# Mutating an antibody Fv against the heme carrier HutX

The target is the heme utilization cytosolic carrier protein HutX from Chrysiogenaceae.

Target sequence: MTSVPETLQDEIRAIVEKNPSIMLSQLAREHGLEEGQIMPLLSPDMAVAVPADHFMDLWKEISQWKRITFIVVNEGMVVEVKGTLPQGSSGHGMFNLHEADNPLGGHIFIGKLGSIWLLSKPHFGVESHSVHFFTRENKPMFAVYVGRDPETRQLLEEVKNHFLTLKAKYGDHS

Starting Fv (heavy chain H:, light chain L:, each numbered sequentially): VH: QVQLQESGPGLVKPSETLSLTCTVSGYSITDGDFLNWIRQPFGKGLEWMGYIWYKGKTGFNPSLKNRVTISRDTSKNQFSLKLSSVTAADTAVYYCAREGQTPEEEYWGQGTTVTVSS VL: DIQMTQSPSSLSASVGDRVTITCRASQDISYSLNWYQQKPGKAPKLLIYYADRLLSGVPSRFSGSGSGTDYTFTISSLQPEDIATYFCQQSNIFTSTFGGGTKLEIK

Folding the sequences together gives this model.
């Protein structure tokens, strides 16, 4: 994992400052970077790091939120699962999702996890708050977005407040 | 404080079934726990034997050729190992181990010696 | 089956020495590798998980590294209490495999 040269760091910061809605995946691709390399360059108001070894505590907290959207993006698809984040537990080298009555199940290869970021950034001009998980190679694994009311499409205020409280918790430790 | 303790006969005759129980204290076994058996022949390395997990799903070391059965009884806070058709090669220290919600919550029993002899 | 080749099988070193133990997997195990310490007469104790993450309370002289098929365990400055046998373990939902172990002794 190589550090981003200082001149490129400054360029990325300037671009995002001028256009907060820019697609970070596009920005990374255009500059020969991985998306996770951009996260530390964002302003503290926009992005806050969570230590990777806090994954279990973070997951336990988010699993109590009333509504989220779980998103996986790869070369050929975007998968979205709306609902609650299922409970899980570690074992046999993975984090295993095993909540009854939750349609989201499976296994997360948590040994590949390198970084976690709490992101407040407009997406296509719409207010969005999300938790992003990156591999040790700074590649996106998945993201968890603060949920919206299915009818009004507005962010659920109570879930947004939980996200912002979490973001303040990790942002104030200095 | 979480403790695991293996129990069962220390001597088993060849061709019989080795049967051990692991009793867990200080923690109530949940369906999400990975409950493992590991053995160590004298002077040799560790050999993972298998686990029982969520909804009774099991995984076993292929080298044991379906001789292994693992079960649990959450009402007694116990899980058990059966190894059929034992030979002298099955003489070892047997450990039970529990993998909890985080890697920091891994607990092992102290081990019990089982000798397979006529 | 994933096979784990651990080397060396035994090692003798002096207090203060840097000690290195390696494990090679028969296929890519993507950081799903643990390191255990076993002192005589006792159960193994987990030191390092996910290749390079130390459990709480493990001294900082212990470290792990590697990726893919090749993994390394290091003691930066050997202490007398580090006499033990060390094992690597690959683990996943399907199977788990331990390396053959490395018996570490003080000269």
């Amino acid at each position: 994992m190589t550090s981003v040269p200082e001149t490129l760091q400054d360029e990325i910061r300037a671009i995002v400052e001028k256009n907060p809605s820019i697609m970070l995946s596009q920005l990374a691709r255009e500059h020969g970077l991985e998306e996770g390399q951009i996260m530390p360059l964002l302003s503290p108001d926009m992005a806050v790091a969570v230590p990777a070894d806090h994954f279990m505590d973070l997951w336990k907290e988010i699993s109590q939120w009333k509504r989220i959207t779980f998103i996986v993006v790869n070369e050929g698809m975007v998968v979205e699962v709306k609902g609650t984040l299922p409970q899980g537990s570690s074992g046999h080298g993975m984090f295993n999702l095993h909540e009854a009555d939750n349609p989201l199940g499976g296994h997360i290869f948590i040994g590949k996890l390198g970084s976690i970021w709490l992101l407040s950034k407009p997406h296509f001009g719409v207010e969005s708050h999300s938790v992003h998980f990156f591999t040790r190679e700074n590649k996106p694994m998945f993201a968890v977005y603060v949920g919206r009311d299915p009818e009004t499409r507005q962010l659920l205020e109570e879930v947004k407040n939980h996200f912002l409280t979490l973001k303040a918790k990790y942002g104030d430790h200095s | 404080q979480v403790q695991l303790q293996e129990s069962g006969p220390g001597l088993v005759k060849p061709s019989e079934t080795l049967s051990l129980t692991c009793t867990v204290s200080g923690y109530s076994i949940t369906d999400g726990d990975f409950l493992n058996w590991i053995r160590q022949p004298f002077g040799k390395g560790l050999e993972w034997m298998g686990y029982i997990w969520y909804k009774g799903k099991t995984g076993f070391n292929p080298s044991l050729k379906n001789r292994v059965t693992i079960s649990r009884d959450t009402s007694k806070n116990q899980f058990s190992l059966k190894l059929s058709s034992v030979t002298a090669a099955d003489t070892a220290v047997y450990y039970c181990a529990r993998e909890g919600q985080t890697p920091e919550e891994e607990y092992w029993g102290q081990g019990t010696t089982v000798t397979v002899s006529s | 089956d994933i096979q784990m080749t651990q080397s060396p099988s035994s090692l003798s070193a002096s207090v203060g020495d840097r000690v290195t133990i390696t494990c090679r997997a028969s296929q890519d195990i993507s950081y799903s590798l643990n390191w255990y310490q076993q002192k005589p007469g006792k159960a193994p104790k987990l030191l390092i998980y996910y290749a390079d993450r130390l459990l709480s309370g493990v001294p900082s002289r212990f470290s792990g590294s590697g990726s893919g098929t090749d993994y390394t365990f290091t003691i930066s400055s050997l202490q007398p209490e580090d006499i033990a046998t060390y094992f690597c373990q690959q683990s996943n939902i399907f199977t788990s495999t331990f390396g053959g172990g490395t018996k570490l002794e003080i000269k």

All structures and binding changes here are computed predictions, not laboratory measurements.

## Heavy-chain contacts with the H92 loop

Round 1 mutates Y to R at position H:51, in CDR-H2. Once this mutation is in place, the binder is predicted to hold the target much more loosely. H:Y51 rests against H92, a loop histidine of the target (target residues carry no prefix). The arginine variant yields no reliable model of the complex, so its contacts are unknown. A flat aromatic ring probably suits the histidine better than a flexible, positively charged chain. The starting design remains the baseline.

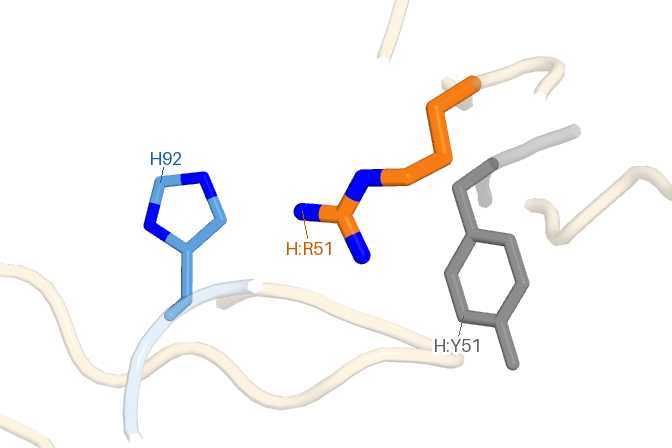
Y to R at H:51 beside target H92, with the old side chain gray, the new one orange and target residues blue. The close-ups each come from a single predicted structure, whose polar contacts are dashed; the text goes by what most predictions agree on, which may be fewer bonds.

Round 2 mutates N to G at position H:36, in CDR-H1. Predicted binding after this mutation deteriorates. H:N36 hydrogen-bonds to H92, and the variant cannot be placed on the target with confidence. Glycine removes the amide and frees the backbone, and either change could unsettle the surroundings of the histidine. The asparagine stays.

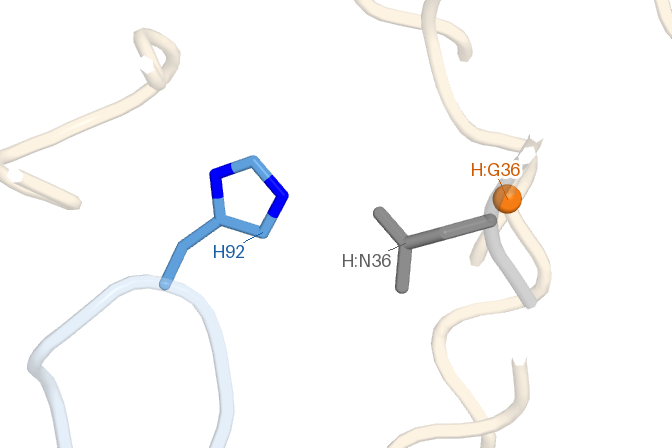
N to G at H:36, shown with target H92.

## CDR-L1 and the helix at G111

Round 3 mutates Y to L at position L:31. This mutation strongly disfavors binding in the prediction. L:Y31 lies against G111 and K112 in a target helix and against R136 in a loop, and it hydrogen-bonds to E137. No dependable bound structure emerges for the variant. Leucine has neither the broad ring nor the hydroxyl, so it probably cannot bridge these two parts of the target. The baseline is unchanged.

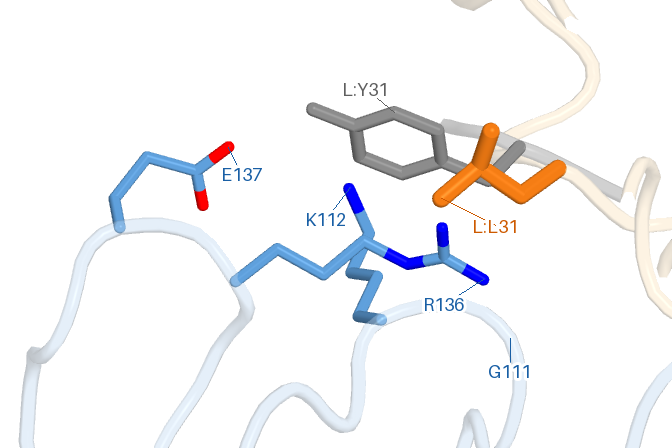
Y to L at L:31, shown with target G111, K112, R136 and E137.

## CDR-L3 and CDR-H3 around H92

Round 4 mutates S to Q at position L:96, in CDR-L3. Given this mutation, predicted binding drops. L:S96 only grazes H92, and the placement of the glutamine variant is uncertain. A longer side chain may crowd the space around the histidine. The serine is kept.

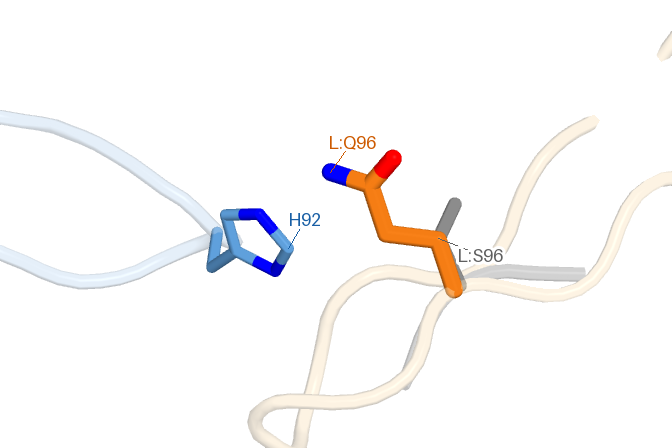
S to Q at L:96, shown with target H92.

Round 5 mutates E to R at position H:99, in CDR-H3. With arginine here, the binder is expected to bind far more weakly. H:E99 sits against G91 and hydrogen-bonds to the backbone of H92, whereas the variant has no trustworthy pose. A carboxylate can accept a hydrogen bond from a backbone NH. Arginine is a bulkier donor of opposite charge and is unlikely to fill that role. The mutation is discarded.

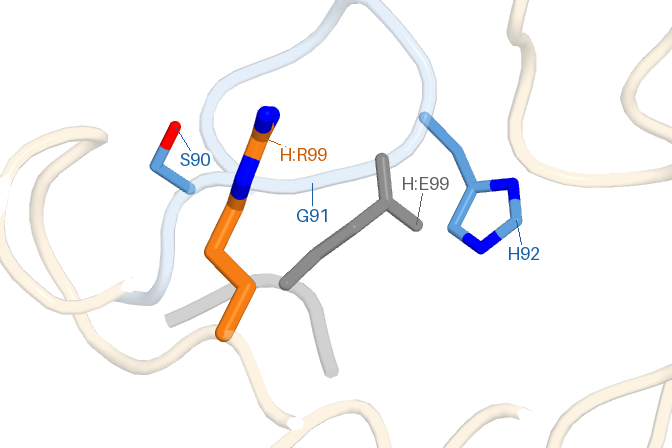
E to R at H:99, shown with target S90, G91 and H92.

## CDR-L2 near R136

Round 6 mutates R to F at position L:53. Modelled binding after the mutation deteriorates sharply. L:R53 hydrogen-bonds to the backbone of L113, although it also brings a positive charge close to R136. The phenylalanine variant does not settle into a convincing complex. Any relief from charge repulsion seems to be outweighed by placing a nonpolar ring in a polar spot. The starting design is still the baseline.

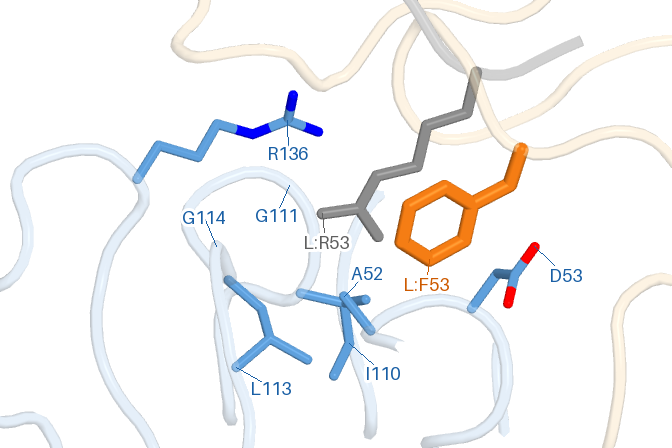
R to F at L:53, shown with target residues including D53, L113 and R136.

## CDR-H2 and CDR-L3 along the H92 loop and its neighboring strands

Round 7 combines Y to N at position H:54, in CDR-H2, with S to Q at position L:91, in CDR-L3. Together these mutations strongly favor predicted binding. H:Y54 lies against H98, which the smaller asparagine only brushes. L:S91 touches H92 and hydrogen-bonds to it, while L:Q91 keeps the touch and instead bonds to the backbone of G93.

The surrounding interface shifts too. L:I93 now meets F109, and L:F94 meets M94 and H107. The hydrogen bonds from the H:G32 backbone to S89 and from H:N36 to H92 disappear, as does the contact of H:E99 with G91. Glutamine's longer reach may help seat CDR-L3, but neither mutation is tested alone, so the gain belongs to the pair. The double mutant becomes the baseline.

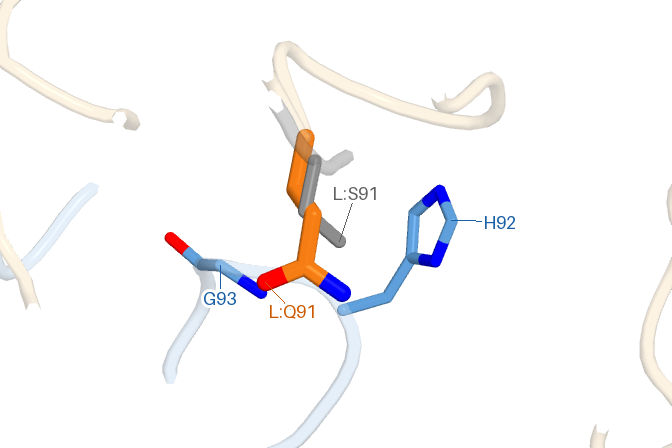
S to Q at L:91, shown with target H92 and G93.

Round 8 mutates F to Y at position L:94. Given the tyrosine, predicted binding stays about level. L:F94 nestles against the strand residues M94 and H107, whereas L:Y94 leaves them and makes only glancing contact with H92. Meanwhile L:I93 picks up M94, and the L:N92 backbone gains a hydrogen bond to H92. These gains plausibly offset the loss. The baseline keeps phenylalanine.

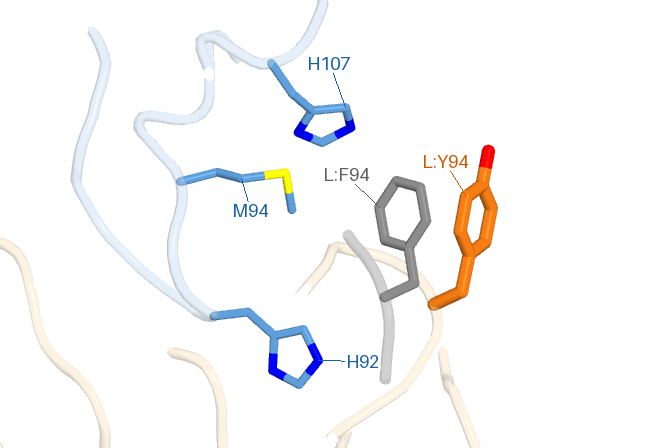
F to Y at L:94, shown with target H92, M94 and H107.

Round 9 returns to S to Q at position L:96, now on the double mutant. With the glutamine in place, the binder is again predicted to bind more loosely. This time its contacts can be seen: where serine skims H92, glutamine presses against it and forms a hydrogen bond. These added contacts do not explain the decline, though crowding remains a possibility. The serine stays.

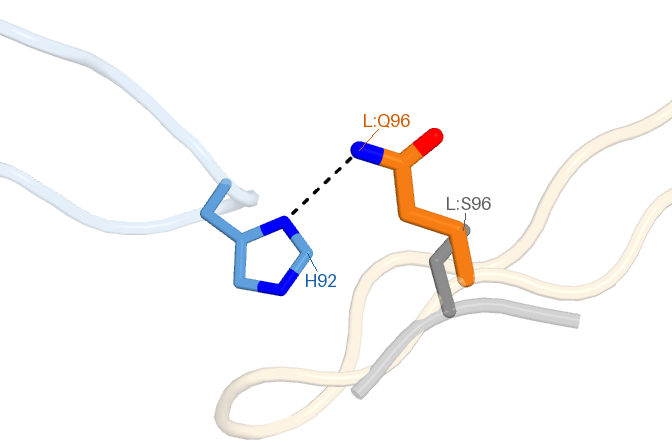
S to Q at L:96, shown with target H92.

## Both flanks of the site, from N96 to R136

Round 10 combines F to I at position H:34, in CDR-H1, with Y to F at position L:31. Predicted binding after these mutations deteriorates greatly. H:F34 covers G91, H92 and N96, and L:Y31 reaches from the helix to R136 and E137. The variant gives no credible bound arrangement. Isoleucine gives up a flat ring, and phenylalanine lacks the hydroxyl that bonds to E137. Either loss could be responsible, and neither mutation is carried forward.

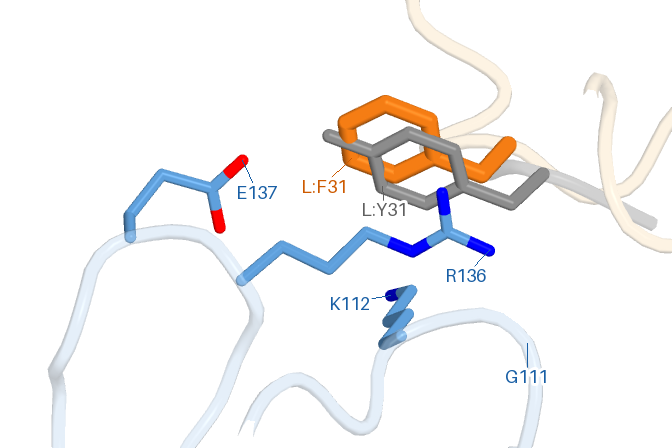
Y to F at L:31, shown with target G111, K112, R136 and E137.

Round 11 combines D to K at position L:52, in CDR-L2, with S to N at position L:96. The pair strongly disfavors modelled binding. L:D52 forms a salt bridge with R136, L:S96 lightly touches H92, and the variant's position on the target is unresolved. Lysine would turn an attraction to R136 into a repulsion, while asparagine enlarges a position where glutamine has already fared poorly. Their shares of the loss cannot be separated. The baseline stands.

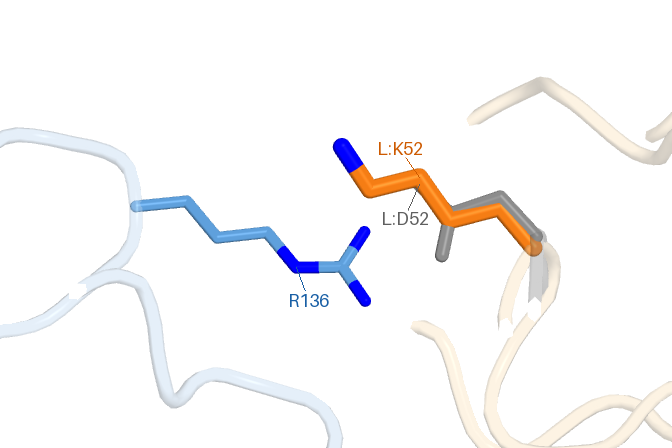
D to K at L:52, shown with target R136.

## The light chain along F109 to K112

Round 12 mutates I to W at position L:93, in CDR-L3. Given this mutation, predicted binding rises. Both side chains lie against the loop residue F109, but the indole offers a wider, aromatic surface that probably matches the phenyl ring better. L:R53 also gains contact with target D53, which may contribute. L:W93 joins the baseline.

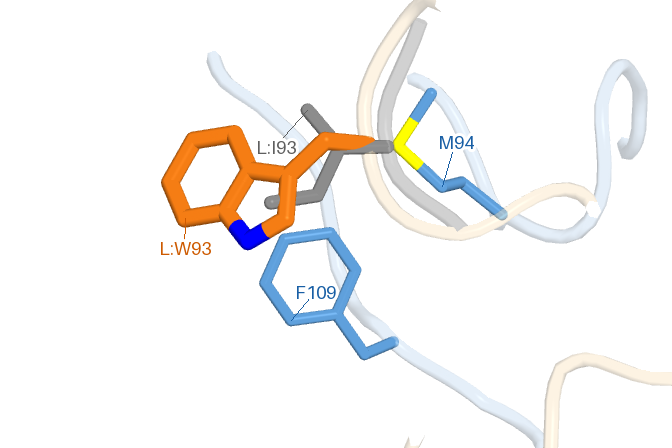
I to W at L:93, shown with target M94 and F109.

Round 13 mutates Y to R at position L:31. Once arginine is introduced, the binder is expected to hold the target much more loosely. The tyrosine contacts G111, K112, R136 and E137, while the variant cannot be docked reliably. Arginine could in principle pair with E137, but it would add positive charge beside K112 and R136. Like leucine, it also lacks the phenol ring that appears to fit here. The tyrosine is retained.

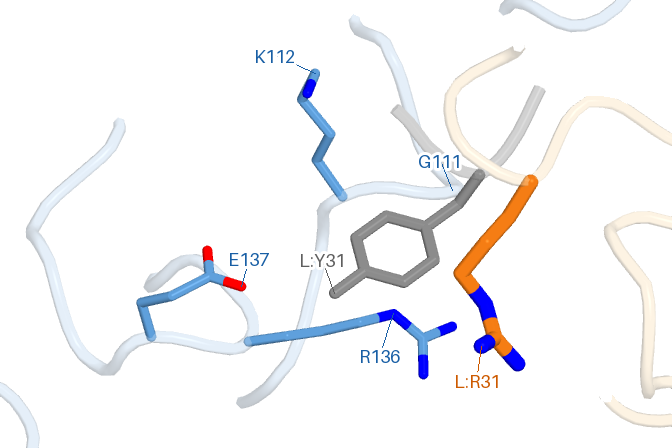
Y to R at L:31, shown with target G111, K112, R136 and E137.

Round 14 mutates Y to H at position L:50, in CDR-L2. Predicted binding after this mutation improves. L:Y50 touches G93, I110 and G111, and its backbone hydrogen-bonds to R136. L:H50 keeps all of this except the G93 contact, and the H:T102 backbone loses its hydrogen bond to S90. The contacts alone do not account for the gain, although a smaller ring may fit more easily against the helix. The histidine enters the baseline.

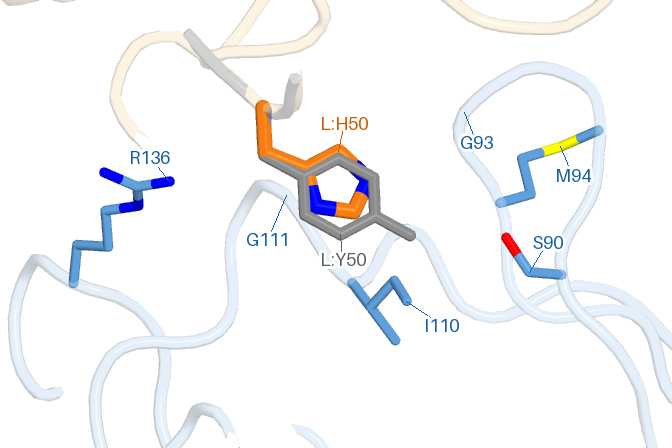
Y to H at L:50, shown with target residues including G93, I110, G111 and R136.

## Either side of the G91 to G93 segment

Round 15 mutates Q to E at position L:91. This mutation disfavors binding in the model. Both residues lie against H92 and G93 and hydrogen-bond to the G93 backbone. The variant even gains hydrogen bonds from the H:T102 backbone to S90 and from the L:F94 backbone to H92. Since the two side chains are nearly the same shape, charge is the likely cause: a carboxylate is costly to bury, and the acidic H:E99 already engages the same loop. Glutamine stays.

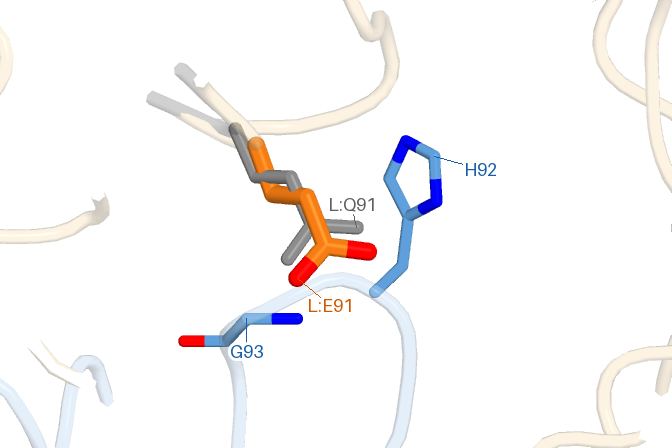
Q to E at L:91, shown with target H92 and G93.

Round 16 mutates F to Y at position H:34. Given this mutation, predicted binding stays roughly level. Tyrosine preserves the contacts with G91, H92 and N96 and adds a hydrogen bond to N96. That bond may only repay the cost of taking the hydroxyl out of water. The baseline keeps phenylalanine.

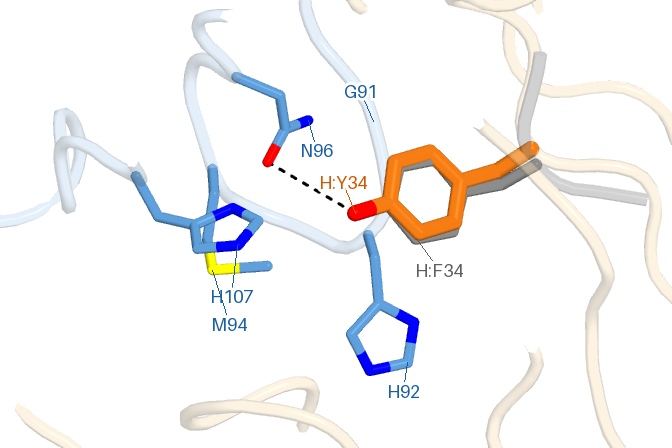
F to Y at H:34, shown with target residues including G91, H92 and N96.

## The resulting design

The best design overall is the baseline from round 14. It carries Y to N at position H:54, Y to H at position L:50, S to Q at position L:91 and I to W at position L:93. It is predicted to bind far better than the starting Fv, and its interface is modelled with confidence.

Final sequence: VH: QVQLQESGPGLVKPSETLSLTCTVSGYSITDGDFLNWIRQPFGKGLEWMGYIWNKGKTGFNPSLKNRVTISRDTSKNQFSLKLSSVTAADTAVYYCAREGQTPEEEYWGQGTTVTVSS VL: DIQMTQSPSSLSASVGDRVTITCRASQDISYSLNWYQQKPGKAPKLLIYHADRLLSGVPSRFSGSGSGTDYTFTISSLQPEDIATYFCQQQNWFTSTFGGGTKLEIK

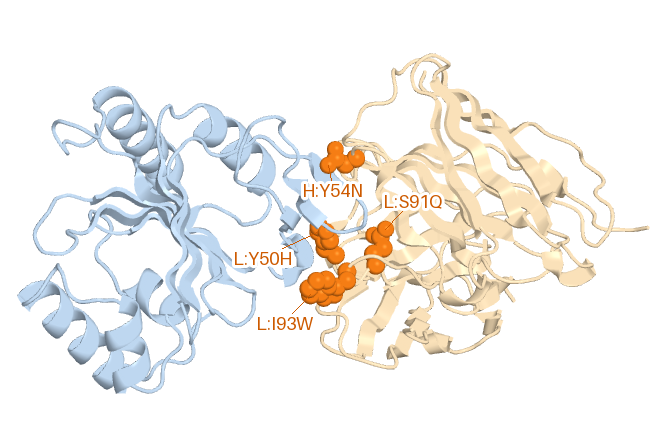
The whole final complex, with the target pale blue, the binder pale orange and the side chains that differ from the start as orange spheres.

## What HutX wants from a binder

Around H92, the predictions favor aromatic side chains together with hydrogen bonds to the loop's backbone. H:F34, H:W48 and H:Y51 surround the histidine, and tyrosine serves about equally well at H:34. H:E99 bonds to the backbone of H92 and the neutral L:Q91 to that of G93, although the benefit of L:Q91 over serine is seen only together with H:N54. Nearby, H:Q101 pairs backbone to backbone with S90.

Beside this loop, the predictions favor tryptophan at L:93 against F109 and accept phenylalanine or tyrosine at L:94. At the helix and the R136 loop, they favor tyrosine at L:31 and the compact ring of histidine at L:50. They also support keeping L:R53 and the salt bridge from L:D52 to R136.

The predictions argue against arginine at H:51, H:99 or L:31, leucine at L:31, phenylalanine at L:53, glycine at H:36 and a negative charge at L:91. L:96 appears best left small. An extra hydrogen bond is not in itself a reason to expect tighter binding to this target, where the size and charge of a side chain seem to matter at least as much.